Interviewer: Which surface of the target does this minibinder cover?

Designer: A stretch of helices and neighboring loops on a tRNA-uridine aminocarboxypropyltransferase from Alteromonadaceae, where aromatic side chains and prolines lie among charged residues. Every structure and binding outcome here comes from computation rather than experiment.

Interviewer: The target sequence is: MRAKCHRCHYPLKTCLCEHIKPVHNQTEVVVLQHSKEAVHAKNTVKLLQLSLQNIHCYTGKVAEDFKSLREALSECDDATVVLYPSPESTELTSTYKLQNCSKIKRLIVIDGSWKQAYGLWKRNPWLDKYPFYRLPDNIDGQYGIRKTQVSNGLSTLEAVAFTLQCIESTDTAPLYQLLDAFKQQWYRFSGN

The 88-residue starting binder is: MKVEDLTKKDEIGLFVVKLKSGEFRYLFAKQKGSLKLYAFANPEDESAPPVSSTPVKLEEIESILGEQKDEEKVPVYKNGKLVEVPID

Predicted structure:
């Protein structure tokens, strides 16, 4: 078993602790993570969990797996929205429209491949009672982050960071910097 | 299925389409009385969650390559063919 850092839980040789800066987000980020995605080595939700001060992750596939979250949501009136490009979704613009929605208190995001995320959406119809948002296609290249193998795919970290910039005033640059550090470690140890 | 048949849908549907731009995309087609079409994700690449989509006009679609038939499966493009795989 390879030794891991007690703080960031990455191998000591690829420790990310010097790159982790707290991000004091006011909006609660709730991650619905597909059960198979939690073990994926390139998963970026772990990076979010190390940085965001207000984030909670729930792992599952179907509505029954998310019972505790659903009960907590039913007991709270906090304005909740979902980030997923459903047909009813509204496009999230970088500034103007969302400044009028300053009372968003909770952001639900779905973590997984597009197929896993589609399945989570379809198997969790309780999500459909909340407003849905989608990101514009033209945000690639911002902060210098573009996947080399996917023409328009964003990691969960990038999607959350952009959305928080749109809906609150918190500085999310530390998230992108952490992602850069993570990608550099990945390149070094995946045989680039 | 012909592209114009999308105007006859009353329910949400998931399709794989080829756009006149040459891109392959998943397409949601939805809504009573008003057709709304949104392209997202690349059926040739399973690696990233979809967080964005683009409104699409009917005239931007070259052809419909397939329609989801089983809610427990999604069409993916492999080796020049659409195959349905479980959504897990």
């Amino acid at each position: 078993m390879r030794a891991k850092c007690h703080r960031c839980h990455y191998p000591l040789k690829t420790c990310l602790c010097e790159h982790i800066k707290p991000v004091h987000n006011q909006t609660e980020v709730v991650v619905l993570q597909h059960s198979k995605e939690a073990v994926h080595a390139k998963n970026t939700v772990k990076l979010l969990q190390l940085s965001l001060q207000n984030i909670h992750c729930y792992t599952g596939k179907v509505a029954e797996d998310f019972k505790s979250l659903r009960e907590a949501l039913s007991e709270c009136d906090d304005a909740t929205v979902v980030l997923y490009p459903s047909p009813e979704s509204t496009e999230l613009t970088s500034t103007y429209k969302l400044q009028n929605c300053s009372k968003i208190k909770r952001l639900i995001v779905i973590d997984g491949s597009w197929k896993q995320a589609y399945g989570l959406w379809k198997r969790n119809p309780w999500l459909d009672k909340y407003p849905f948002y989608r990101l514009p296609d033209n945000i690639d290249g911002q902060y210098g982050i573009r996947k080399t193998q996917v023409s328009n795919g964003l990691s969960t970290l990038e999607a959350v960071a952009f959305t928080l910039q749109c809906i609150e005033s918190t500085d999310t640059a530390p998230l992108y910097q952490l992602l850069d550090a993570f990608k550099q470690q990945w390149y070094r140890f995946s045989g680039n | 299925m012909k592209v114009e048949d999308l105007t006859k849908k009353d329910e949400i549907g998931l399709f794989v389409v080829k756009l006149k731009s040459g891109e392959f995309r998943y397409l949601f087609a939805k809504q009573k009385g008003s057709l709304k079409l949104y392209a997202f994700a690349n059926p040739e690449d399973e690696s990233a969650p979809p967080v964005s989509s683009t409104p699409v006009k009917l005239e931007e679609i070259e052809s419909i390559l397939g329609e989801q038939k089983d809610e427990e499966k999604v069409p993916v493009y492999k080796n020049g063919k659409l195959v349905e795989v479980p959504i897990d």

Each design is compared with the best one so far, its parent. Suppose I'm deciding whether to order N42Y+S52E. Does it bind better or worse than the start?

Designer: Neither, it's predicted to be about the same, so the start remains the parent. Both mutations sit in binder loops. Y42 finds a new contact with target N152, while E52 stays against target L135 but loses the serine's hydrogen bond to target D137. Gain and loss may offset each other.

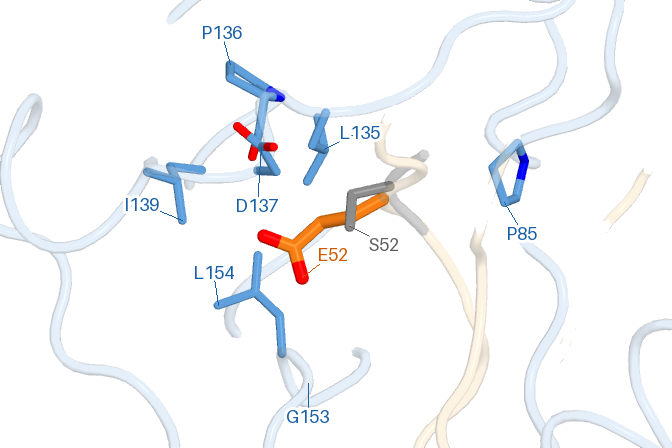
S52E, with the old side chain in gray, the new one in orange, and target residues including L135 and D137 in blue. Only one of the repeated predictions is pictured each time, with dashes for its possible hydrogen bonds; the text goes by what most predictions agree on, which may be fewer bonds.

Interviewer: Does F28I+E46L strengthen binding?

Designer: No, predicted binding gets weaker, and both are dropped. On binder strand 2, F28 lies against target P87, Y118 and W121, whereas the smaller isoleucine reaches only P87. Binder loop residue 46 just grazes the target either way. The missing ring is the likelier cause, though neither mutation is tested alone.

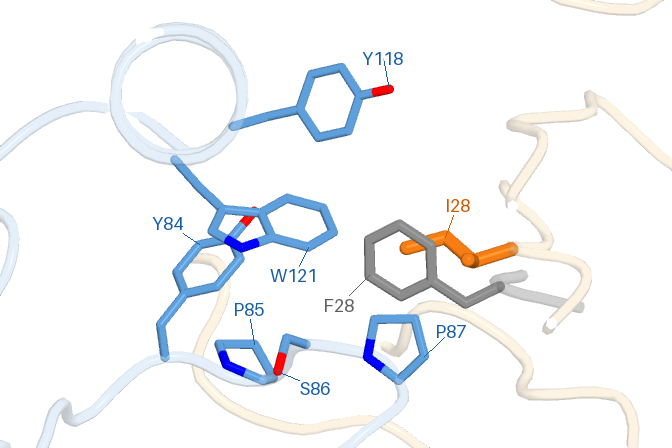
F28I, shown with target P87, Y118 and W121.

Interviewer: Is F40V+E46D likely to gain or lose affinity?

Designer: Likely to gain, by the prediction, and it becomes the parent. On binder strand 3, F40 has no lasting contact, but V40 meets target W114. The shorter acid, D46, also settles against that tryptophan and forms a backbone-to-backbone hydrogen bond with it, and binder L14 joins the packing. I infer a closer fit around W114, without crediting either mutation separately.

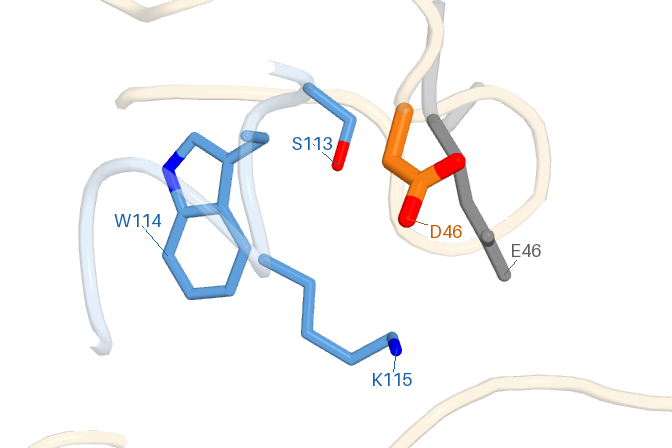
E46D, shown with target S113, W114 and K115.

Interviewer: Is Y26L+K30R a weaker or stronger partner?

Designer: Apparently neither, as modelled, so the parent stays. Both are on binder strand 2. Leucine keeps the tyrosine's contact with target W114. Arginine keeps the salt bridge to target E88 and trades packing for a hydrogen bond to the backbone of target P87. Binder N42 and D45 gain backbone hydrogen bonds to W114, but binder L14 and F28 lose some aromatic contact.

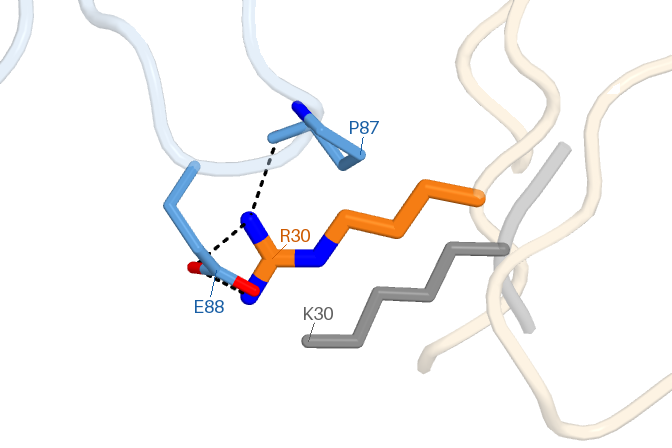
K30R, shown with target P87 and E88.

Interviewer: If I order L27I+K30R, should I expect better or worse binding?

Designer: Expect about the same, and neither carries forward. Binder residue 27, on strand 2, doesn't engage the target in either form. R30 preserves the salt bridge to target E88, though not the lysine's packing there and on target P87.

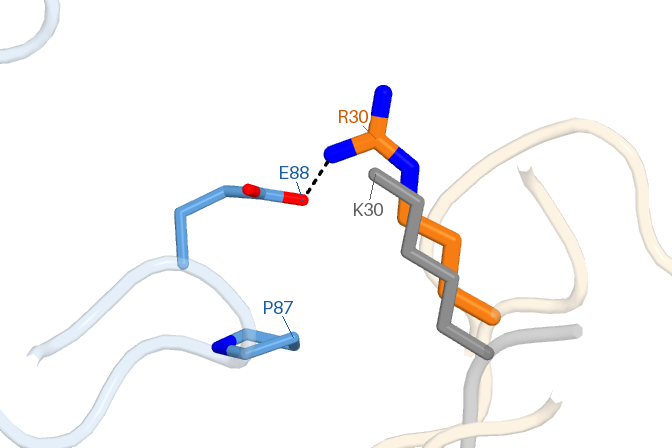
K30R beside target P87 and E88.

Interviewer: Does Q68I strengthen binding?

Designer: No, computed binding weakens, so glutamine stays. From a binder loop, Q68 both rests on target Y118 and hydrogen bonds to it. Isoleucine's side chain cannot make that bond, and it loses the contact altogether. Other contacts go too, including binder V74 with target W114 and binder E72 with target R123, suggesting that the glutamine helps seat this region.

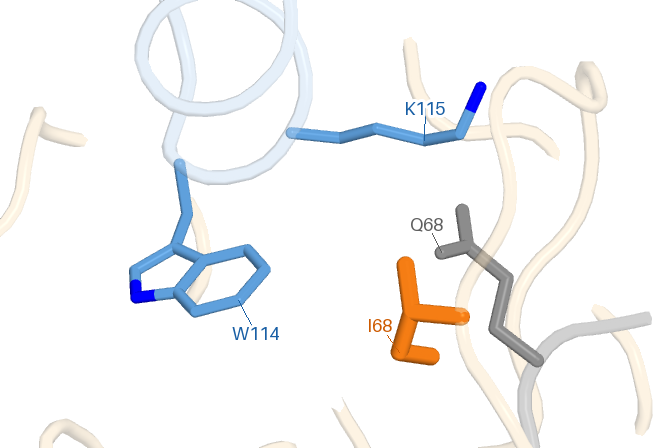
Q68I, with the old binder laid onto the new pose and target W114 and K115 drawn.

Interviewer: Would K36R+D88M gain or lose affinity?

Designer: Likely neither; predicted affinity holds, and so does the parent. On binder strand 3, R36 newly touches target R134, at the price of bringing like charges together. At the binder's tip, M88 lies against target R123, which the aspartate only brushes. Binder Y38 gains a hydrogen bond to target Y84, while binder K30 loses its salt bridge.

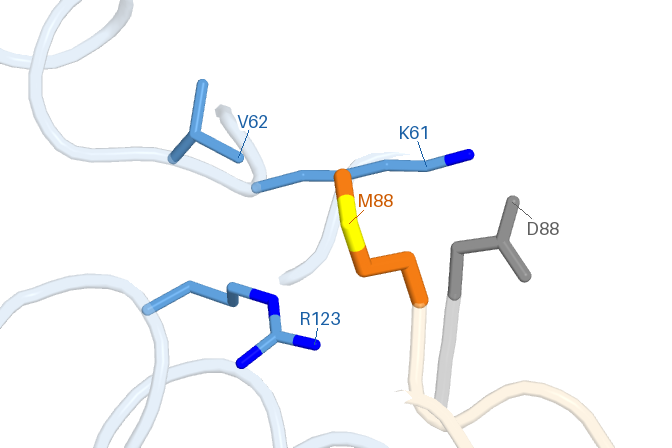
D88M, shown with target K61, V62 and R123.

Interviewer: Is S52V+I87M a weaker or stronger partner?

Designer: Neither, the prediction suggests, and they aren't kept. In the binder's loops, V52 retains contact with target L135 and adds target D137, while M87 covers target Y118 and G119 just as isoleucine does. Binder D46 gains a salt bridge to target K115, but binder V74 leaves target W114.

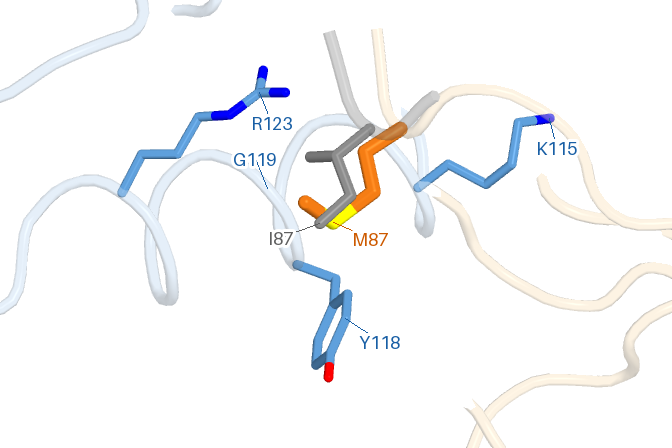
I87M, shown with target K115, Y118, G119 and R123.

Interviewer: What about ordering E72R+P86A? Better or worse?

Designer: About the same in predicted binding, so the parent stands. Reversing the charge at binder loop position 72 removes the salt bridge to target R123. On binder strand 6, A86 makes a backbone hydrogen bond to target K115, which the proline only skims. Either the bridge matters little or the new bond compensates.

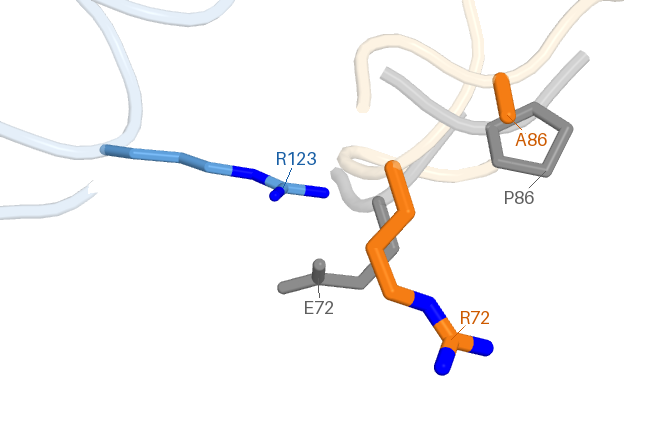
E72R+P86A, shown with target R123.

Interviewer: Does Y38R strengthen binding?

Designer: Yes, it strengthens predicted binding, and this is the new parent. On binder strand 3, the tyrosine hardly reaches target P87 and R134, whereas arginine lies against R134. Both are positive, but arginines can stack their flat guanidinium groups, which might apply here. Binder D46 also gains a salt bridge to target K115, so the benefit could be partly indirect.

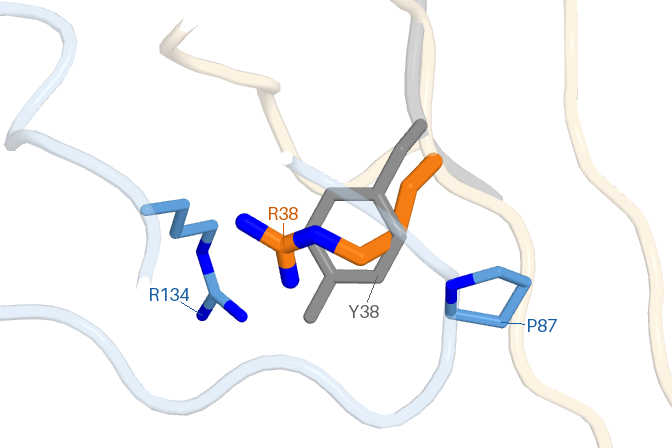
Y38R, shown with target P87 and R134.

Interviewer: How do you assess I87L, a gain or a loss?

Designer: Probably neither; modelled affinity holds, and isoleucine stays. This binder loop residue touches target Y118 in the parent, and leucine extends to target K115 and G119 as well. Binder A48 meanwhile loses target G153. Touching more residues doesn't necessarily help.

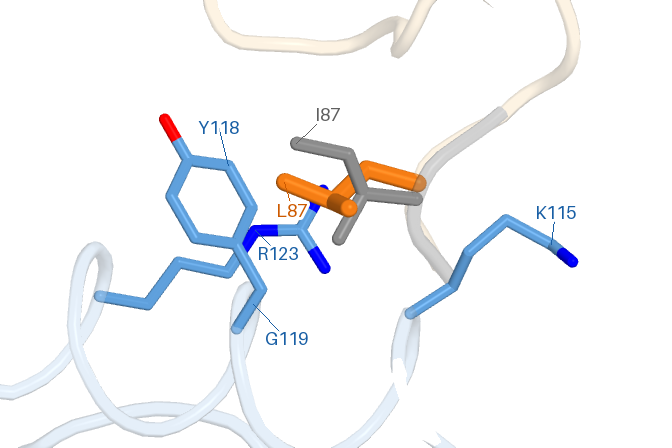
I87L, shown with target K115, Y118, G119 and R123.

Interviewer: Is K30N+D46K a weaker or stronger partner?

Designer: Far weaker, it appears from the prediction, and it is discarded. Binder N30 loses the lysine's packing and salt bridge with target E88. Binder D46 hydrogen bonds to target S113 and the backbone of W114 and K115, and pairs with K115's charge; K46 merely grazes S113. A small acid plausibly suits those backbone amides and the nearby positive charge, where lysine would be repelled. New contacts, including a salt bridge from binder R38 to target D137, don't make up the loss, and both mutations may share the blame.

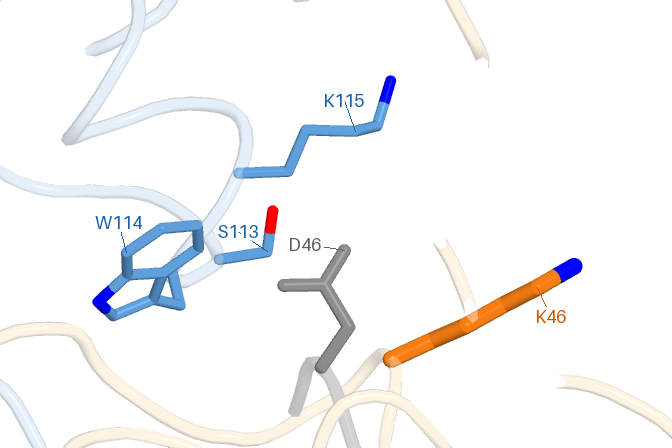
D46K, shown with target S113, W114 and K115.

Interviewer: Would A41V+D88S be a better or worse one to order?

Designer: Worse; predicted binding drops, so neither is kept. On binder strand 3, A41 sits against target W114, and valine loses that contact, perhaps because its branched side chain doesn't fit. Binder D46 also loses its hydrogen bond to target S113. Binder residue 88 makes only glancing contact either way, so I suspect position 41, though it isn't isolated.

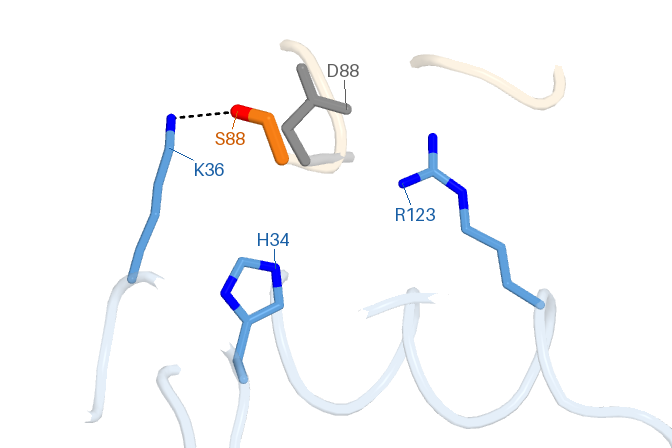
D88S, shown with target H34, K36 and R123.

Interviewer: Does D70N strengthen binding?

Designer: No, computed binding stays about the same, and the parent is unchanged. This binder loop position is off the interface with either residue. Elsewhere, binder D46 loses its salt bridge to target K115 but gains a backbone-to-backbone bond with target W114, so its exact bonding pattern seems flexible.

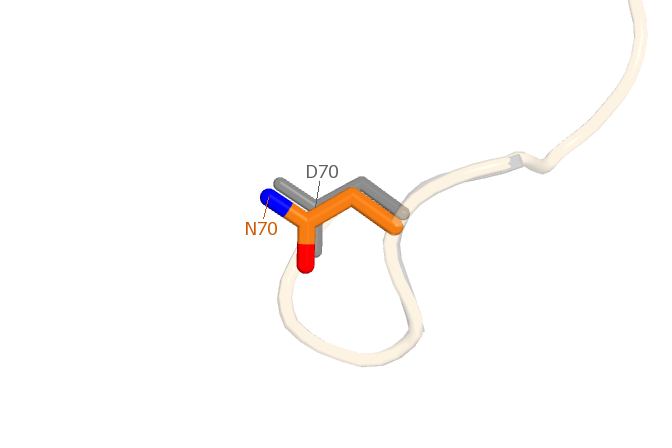
D70N, with no target residue close enough to be drawn.

Interviewer: Is F24K+K30R likely to gain or lose affinity?

Designer: It's predicted to gain, and becomes the parent. On binder strand 2, R30 keeps the packing and salt bridge with target E88 and adds contact with target P87. Binder residue 24, on the same strand, makes no lasting contact before or after. K30R brought no gain in earlier pairings on another parent, so the contacts don't fully explain this result.

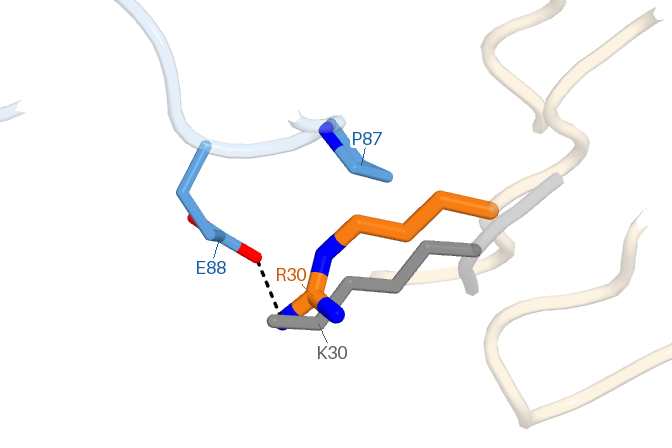
K30R near target P87 and E88.

Interviewer: Is Y26L+P86D a weaker or stronger partner?

Designer: Apparently neither in the model, so it isn't adopted. Binder L26 still meets target W114, although binder L14 and V40 lose touch with it. Binder D86 makes the same backbone hydrogen bond to target K115 as the proline, a bond that needs no particular side chain.

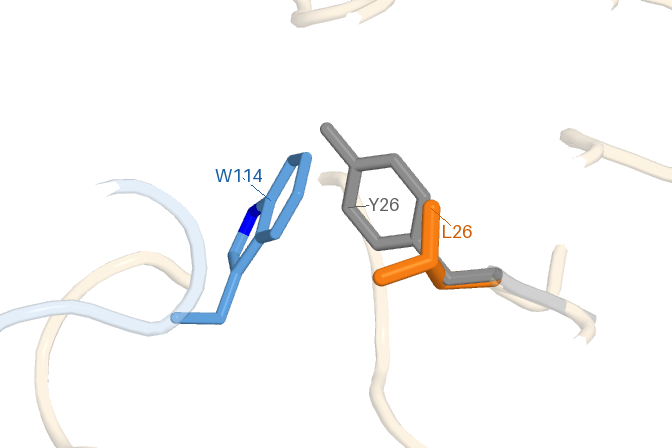
Y26L, shown with target W114.

Interviewer: Which design is best overall?

Designer: The one carrying F24K+K30R+Y38R+F40V+E46D. It is predicted to bind far better than the start, and its interface is modelled with confidence. Its sequence is: MKVEDLTKKDEIGLFVVKLKSGEKRYLFARQKGSLKLRAVANPEDDSAPPVSSTPVKLEEIESILGEQKDEEKVPVYKNGKLVEVPID

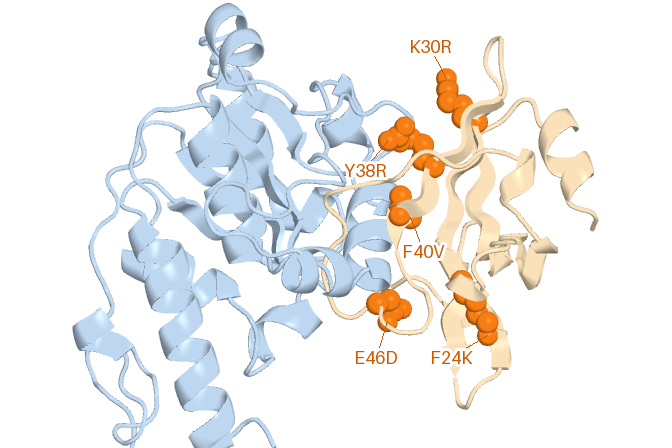
The whole final complex, with the target in pale blue, the binder in pale orange, and side chains that differ from the start as orange spheres.

Interviewer: So what does this target want from a binder?

Designer: The predictions favor a snug, largely hydrophobic wrap around target W114, supplied by binder L14, Y26, V40, A41, P50 and V74, with leucine tolerated at 26. They favor an aromatic ring at binder 28, spanning target P87, Y118 and W121, and a hydrogen-bonding glutamine at binder 68 for Y118. A binder loop adds backbone pairing, A48 with target W114 and V51 with target L135, though those binder positions go untested.

Among the binder's charged residues, they favor a short acid at 46 beside target S113 to K115, a positive side chain at 30 facing target E88, and arginine at 38 against target R134. Binder positions 52, 86 and 87 accept the substitutions tried without evident benefit. The predictions argue against isoleucine at 68 and, with the caution that these come from paired mutations, against losing the ring at 28, enlarging 41, and especially making 46 positive while removing the charge at 30.